Student: The target is AclJ, from Actinomycetes: MSPMMYLPDEEDPDTIYVFASKAGAPTNPDWYYNLVTAGEAEIERGTEQYAVTVGEVTGEERDLLFAEQARRYPGFADYAEKTAGIRTIPVLALRRR

The starting binder is an antibody Fv: VH: EVQLVESGGGLVQPGGSLRLSCAASGFDIEDYDMHWVRQAPGKGLEWVAEFIPFYDFKYYADSVKGRFTISADTSKNTAYLQMNSLRAEDTAVYYCARLYKEYFLFIGEKNSTYWGQGTLVTVSS VL: DIQMTQSPSSLSASVGDRVTITCRASQSIGNDLAWYQQKPGKAPKLLIYSASNLESGVPSRFSGSRSGTDFTLTISSLQPEDFATYYCQQQYYMIATFGQGTKVEIK

The two are predicted to dock like this:
Amino acid sequence: MSPMMYLPDEEDPDTIYVFASKAGAPTNPDWYYNLVTAGEAEIERGTEQYAVTVGEVTGEERDLLFAEQARRYPGFADYAEKTAGIRTIPVLALRRR
Amino acid sequence: EVQLVESGGGLVQPGGSLRLSCAASGFDIEDYDMHWVRQAPGKGLEWVAEFIPFYDFKYYADSVKGRFTISADTSKNTAYLQMNSLRAEDTAVYYCARLYKEYFLFIGEKNSTYWGQGTLVTVSS
Amino acid sequence: DIQMTQSPSSLSASVGDRVTITCRASQSIGNDLAWYQQKPGKAPKLLIYSASNLESGVPSRFSGSRSGTDFTLTISSLQPEDFATYYCQQQYYMIATFGQGTKVEIK
């Protein structure tokens, strides 16, 4: 699986966020649907491998997380422009089980 | 073993162009945050450009915007820095680097820092 | 852009001295700060990552610490091979901003 950027939660070290941006493509990536359907996954972070639960973040909380990712990496704002009026790029919270 | 090997440096007149190459081995550059960092003779390190090929993210220092273009050919595992409209202040050793980054999932080992040996660019009349 | 203000620009010290080098970030960067050592004619070598973590193979006399936006590299007992130039570098944003460097010279 190709590497995936994540945004760490500022307060909870066991929570990270991933972004189903698919480089601004008009459809969600297959891994988004797979993760939401499974509700769990095993991830590799640095040298550590562990299980997580999957939760989708929506609404204002999703918008704040996406804005922070775009502030760190302006290319995510370009993805948002490419998908405007087509889809809202999903944000998933991955929490250590 | 991770290696980065720069090439393409040399002597060029002001207003000229050069293309630097950074051949990578031991990892796939598509998956990593690749940088060019330069050091003028007797001076400190100056970040020049960054490319994350998987995301197609490219960033440049203000001092080189519009003149330099970073790119990669992932099939050759090679990053490039095209330098146009060169000026005397661009004279430096240019390093290719893969800098420490922790914000990527599915990279097994801790993401360490690797530097090439550097290639000298001299811009002089 | 995040500015990294490194001090001092140079210092003179003797073998065995305790050496302290500081960097201040112009805004909060969490622990996203690295320290490098560079000797003449060589590429920089990573010493400390994430503010306080010692890179593999680096002697334990090197340490890093953080207080807010102030970061410190300490060499507890300077050795002859430690005479070099040291740089801090932030990676909180996409730009890899460096401090201007600190040259550590023999007294």

Where do they meet?

Tutor: Every structure and binding effect here is a model's prediction, not an experimental finding. Numbering is sequential along each chain; binder residues carry VH or VL, and unlabelled ones are the target's. CDR-H3 pairs its backbone with M4, Y6 and E44. VH Y55 and VH F57 cover M5, F76 and Y79, while CDR-L3 meets R71 to Y73. Each step's substitutions go into the parent, the best design so far.

Student: VH Y59 touches P74 and hydrogen-bonds to G75's backbone; VH I107 grazes E44 and G46. Does VH Y59->H/I107->N strengthen binding?

Tutor: Yes, predicted binding strengthens, and this becomes the parent. VH H59 makes no lasting contact and VH N107 only brushes E44, so the contacts don't explain the gain.

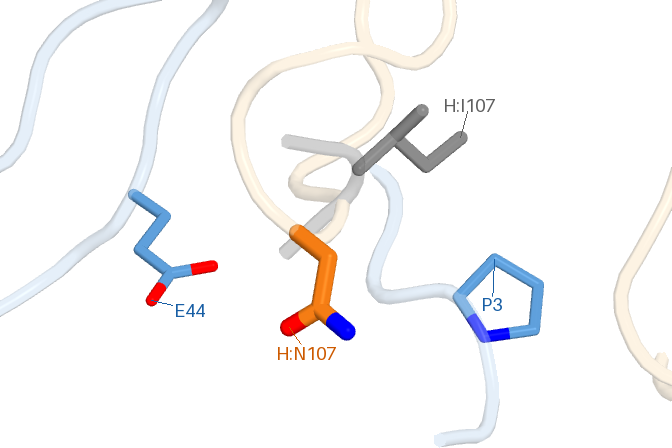
VH I107->N near P3 and E44, with the old side chain gray, the new orange and target residues blue. In every panel, a dashed line is a polar contact in that particular model; the text counts only contacts that most of the models share.

Student: VH L105 pairs backbones with M4 and nestles against M4, Y6, I16 and R45; VH N107 skims E44. Does VH L105->I/N107->L help or hurt?

Tutor: It hurts predicted binding greatly. The isoleucine keeps those contacts and adds I43, and VH L107 reaches M4, leaving the loss unexplained.

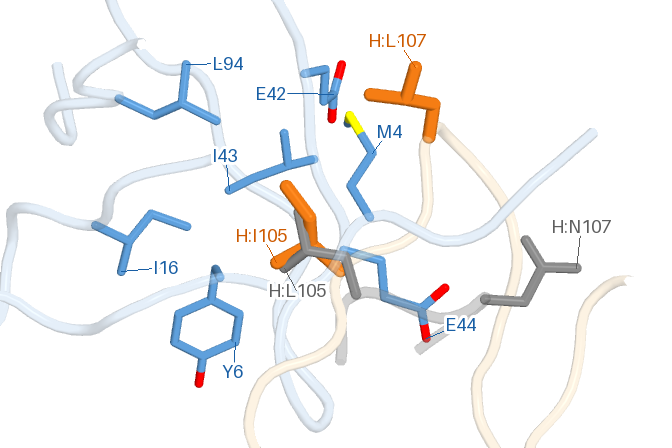
VH L105->I/N107->L with M4, Y6, I16 and I43.

Student: VH Y103 pairs backbones with Y6 and touches P8; VH F104 covers P3 and M5. What would you anticipate from VH Y103->I/F104->V?

Tutor: A large predicted decline. The binder cannot be placed reliably, so there are no new contacts to interpret.

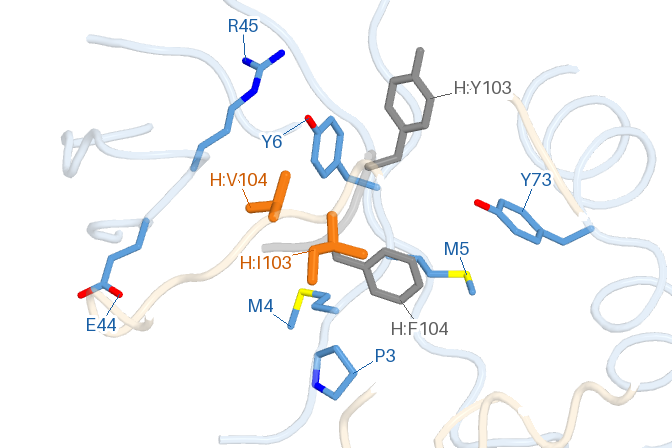
VH Y103->I/F104->V overlaid on the parent's pose, near P3, M5 and Y6.

Student: VH E102 grazes Y6 and Y73; VL Y93 hydrogen-bonds to R72 and rests against R72 and Y73. Does VH E102->V/VL Y93->Q tighten the hold?

Tutor: No, modelled binding weakens. The valine has no stable contact, and the glutamine keeps only the R72 packing. Losing the tyrosine's interactions may contribute.

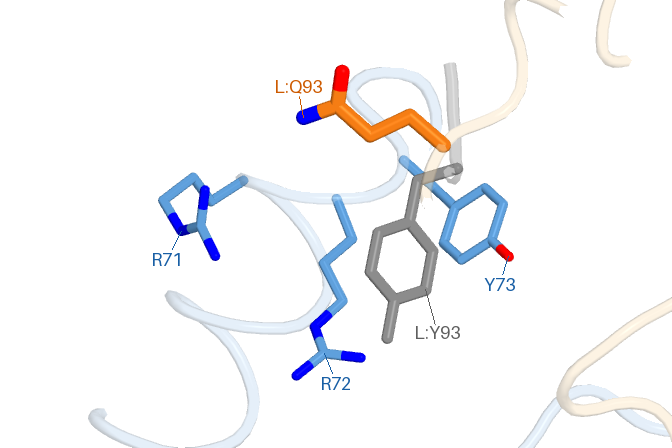
VL Y93->Q beside R71, R72 and Y73.

Student: VH F57 contacts M5, Y73, G75, F76 and Y79, and VH L105 sits against M4, Y6, I16 and R45. Does VH F57->V/L105->G help or hurt?

Tutor: It hurts badly in the prediction, with no trustworthy placement. Shrinking both side chains probably removes too much hydrophobic packing.

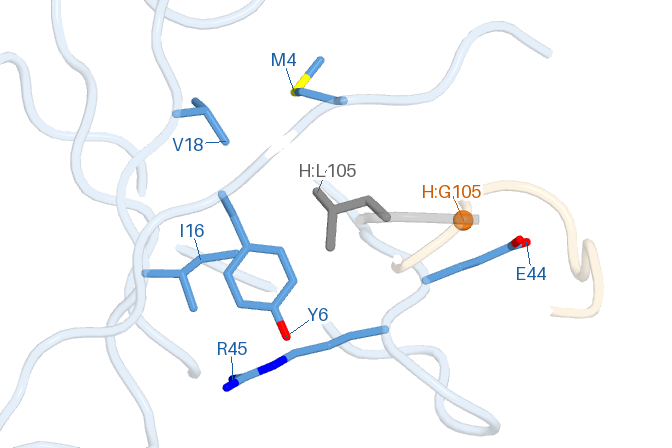
VH L105->G overlaid on the parent's pose, near M4, Y6 and I16.

Student: What do you expect from VH L105->Y/F106->I, replacing that same leucine and a phenylalanine touching P3?

Tutor: A steep predicted decline. VH Y105 lies against P3 and M4, while VH I106 takes over the M4 backbone pairing, and VH Y103 loses its pairing with Y6. Tyrosine may fit the leucine's pocket poorly, pushing the loop out of register.

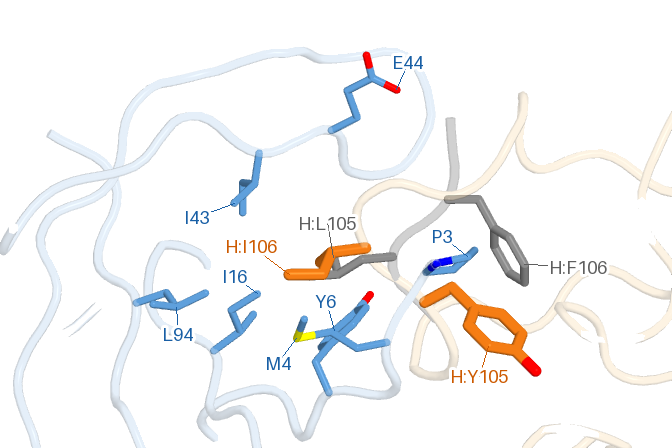
VH L105->Y/F106->I with P3, M4, Y6 and I43.

Student: Does VH L105->I/VL Y93->A strengthen binding, replacing the pocket leucine and the tyrosine on R72 and Y73?

Tutor: No, computed binding gets much weaker. The isoleucine retains the M4 backbone bond but packs only against Y6, and the alanine loses touch. Reduced packing at both sites probably matters.

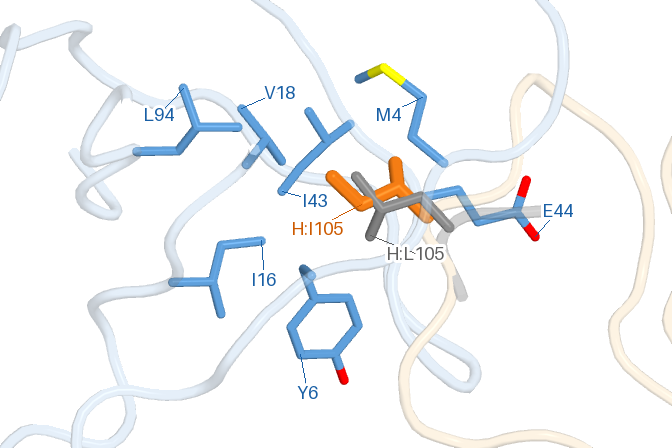
VH L105->I near M4, Y6 and I16.

Student: At those same two contacts, does VH L105->H/VL Y93->E help or hurt?

Tutor: It is predicted to hurt greatly. VL E93 forms a salt bridge with R71, but VH H105 leaves the pocket for P3 and E44's backbone. The new charge pairing apparently cannot make up for lost packing.

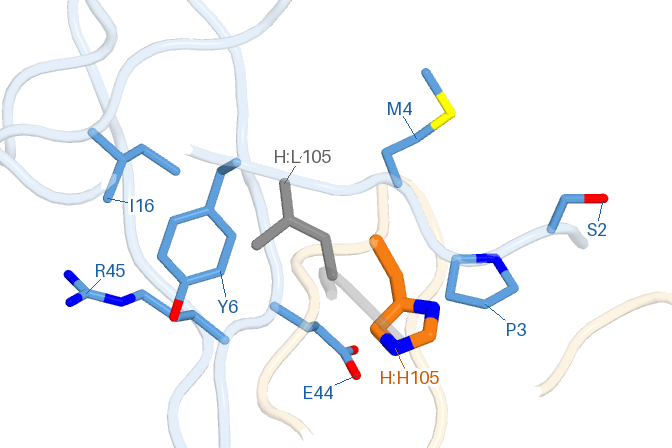
VH L105->H with P3, M4 and E44.

Student: VH D31 touches P3, and VH F104 touches P3 and M5. What would you anticipate from VH D31->R/F104->I?

Tutor: A decline in modelled binding. VH R31 hydrogen-bonds to M1's backbone, and VH I104 takes over the pocket and M4 pairing. The cost may lie elsewhere: VH F54 and VH Y55 lose P3, and VH Y103 loses its Y6 backbone bond.

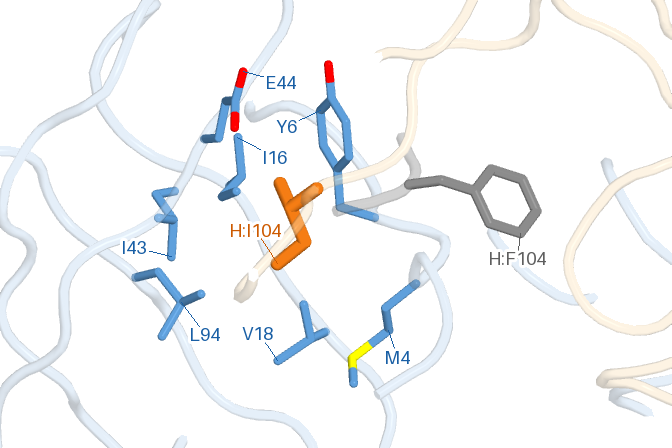
VH F104->I near M4, Y6 and I16, with the parent overlaid on the new pose.

Student: With VH L105 in the pocket and VH N107 brushing E44, does VH L105->Y/N107->G strengthen the grip?

Tutor: No, predicted binding is far weaker, and no reliable pose emerges. Tyrosine may again fit poorly, and glycine may loosen the loop.

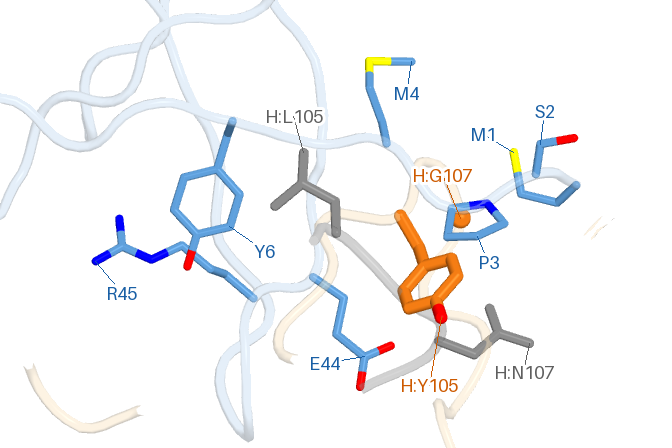
VH L105->Y/N107->G with M4, Y6 and E44.

Student: Does VH L105->A/G108->P help or hurt, changing the pocket leucine and a glycine that skims E44 and G46?

Tutor: It hurts expected binding severely, and the placement is uncertain. Alanine probably underfills the pocket, while proline may restrict the backbone.

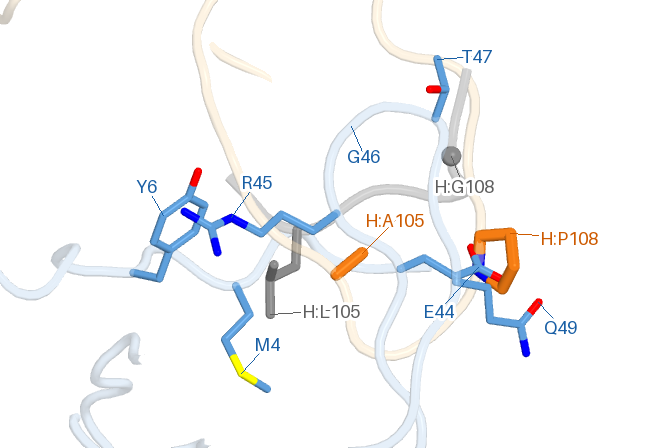
VH L105->A/G108->P overlaid on the parent's pose, near M4, E44 and G46.

Student: VH Y32 has no persistent target contact, and VH F104 lies on P3 and M5. What do you expect from VH Y32->M/F104->V?

Tutor: A large predicted improvement, making this the parent. VH M32 also lacks lasting contact, but the pose shifts: VH V104 pairs backbones with M4 and settles among M4, Y6, I16, I43 and R45. VH K101 gains M5 packing and a Y73 hydrogen bond, though several P3 contacts disappear.

Compact, branched valine favors extended backbones and plausibly suits this pocket. Yet it fares badly alongside VH Y103->I, so context seems to matter, and neither substitution earns sole credit.

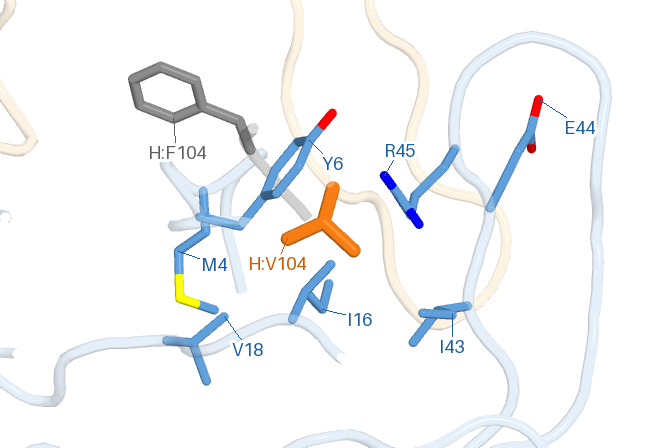
VH F104->V among M4, Y6, I16 and I43, with the previous parent overlaid on the new pose.

Student: VH Y55 contacts M5, F76 and Y79, hydrogen-bonding to M5's backbone; VL M94 touches M5 and Y73. Does VH Y55->E/VL M94->A strengthen binding?

Tutor: No, computed binding weakens sharply. The glutamate hydrogen-bonds to Y79 but loses F76 and the M5 bond. The alanine gains a backbone bond with R72 but loses M5. This nonpolar patch probably prefers larger, uncharged partners.

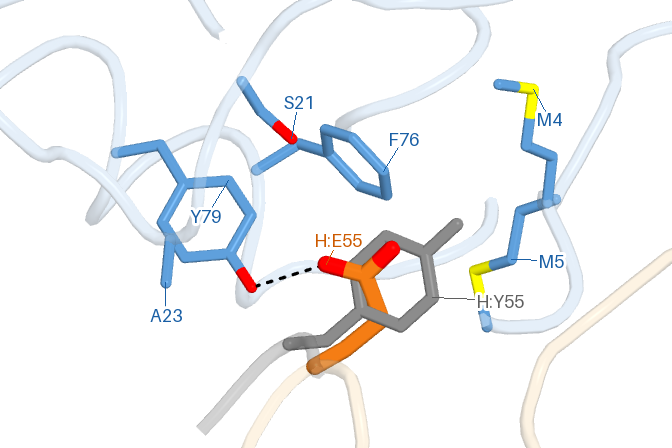
VH Y55->E beside M5, F76 and Y79.

Student: VH R98 grazes P3, and VH Y103 now covers P3, M4 and M5. Does VH R98->L/Y103->F help or hurt?

Tutor: It hurts greatly in the model. The phenylalanine keeps those contacts and the leucine makes no stable ones, but VH K101 loses M5 and Y73. The arginine or the tyrosine's hydroxyl may support the loop's shape.

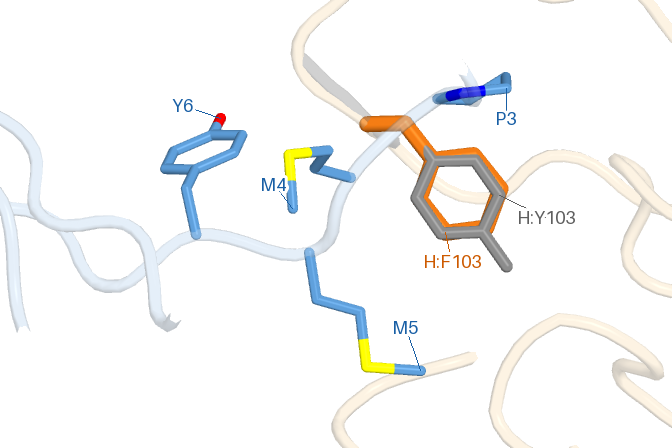
VH Y103->F with P3, M4 and M5.

Student: VH F54 touches S2 and M4, and VH V104 fills the pocket. What would you anticipate from VH F54->Y/V104->F?

Tutor: A large predicted decline. VH Y54 keeps only S2, and the pose shifts, returning VH F104 to P3 and M5. Its ring may be too bulky for the pocket.

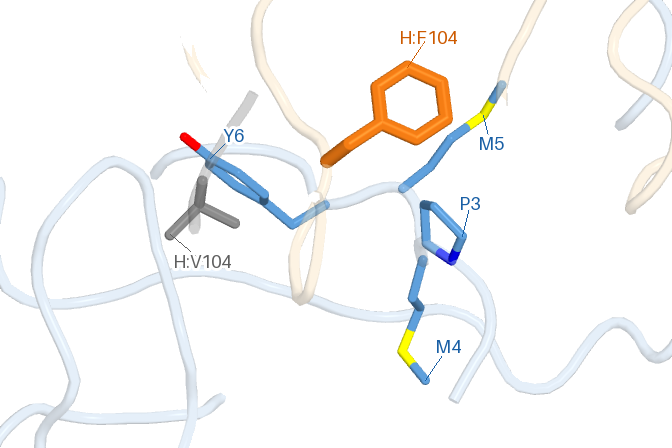
VH V104->F near P3 and M5, with the parent overlaid on the new pose.

Student: With VH Y103 on P3, M4 and M5, and the valine in the pocket, does VH Y103->G/V104->F tighten the hold?

Tutor: No, modelled binding is much weaker. The pose shifts, VH G103 pairs backbones with Y6, and VH F104 again lies on P3 and M5. Both reversions retain VH M32, suggesting the valine matters, although each carries another substitution.

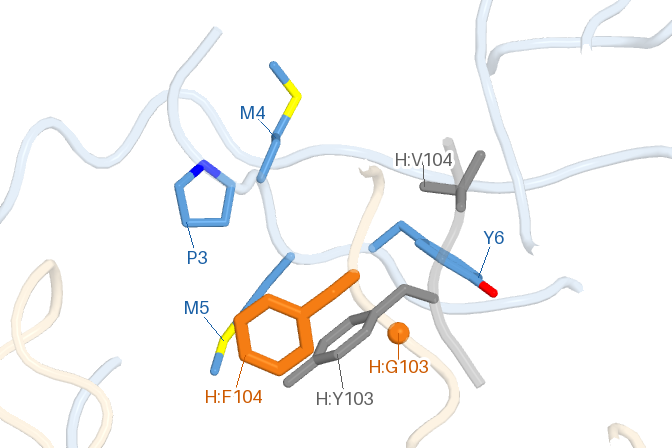
VH Y103->G/V104->F near P3, M5 and Y6, with the parent overlaid on the new pose.

Student: Which design comes out best?

Tutor: The one carrying VH Y32->M/Y59->H/F104->V/I107->N, predicted to bind far better than the start: VH: EVQLVESGGGLVQPGGSLRLSCAASGFDIEDMDMHWVRQAPGKGLEWVAEFIPFYDFKHYADSVKGRFTISADTSKNTAYLQMNSLRAEDTAVYYCARLYKEYVLFNGEKNSTYWGQGTLVTVSS VL: DIQMTQSPSSLSASVGDRVTITCRASQSIGNDLAWYQQKPGKAPKLLIYSASNLESGVPSRFSGSRSGTDFTLTISSLQPEDFATYYCQQQYYMIATFGQGTKVEIK

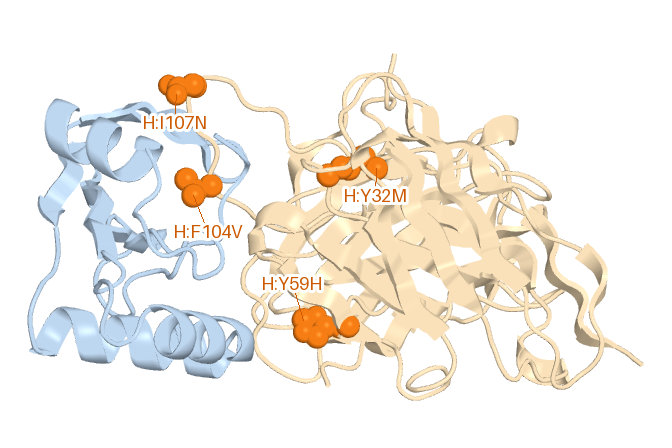
The final complex, with the target pale blue, the binder pale orange and changed side chains as orange spheres.

Student: What does this target want from a binder?

Tutor: The predictions favor a CDR-H3 that pairs backbones with M4 and E44 and puts an aliphatic side chain, here VH V104, among M4, Y6, I16, I43 and R45. Large neighbors extend the packing: VH Y103 covers P3 to M5, VH L105 meets P3 and E44, and VH F106 reaches L35, I43 and L94.

They also favor aromatics at VH 55 and VH 57 over M5, F76 and Y79, tyrosine at VL 93 against R72 and Y73, and the long side chains of VH K101 and VL M94 against M5 and Y73.

They disfavor phenylalanine at VH 104 in this design, replacing VH L105 (tried only in the earlier pose), and trading interface aromatics for small or charged residues. Because the substitutions come in pairs, each single-position preference remains an inference.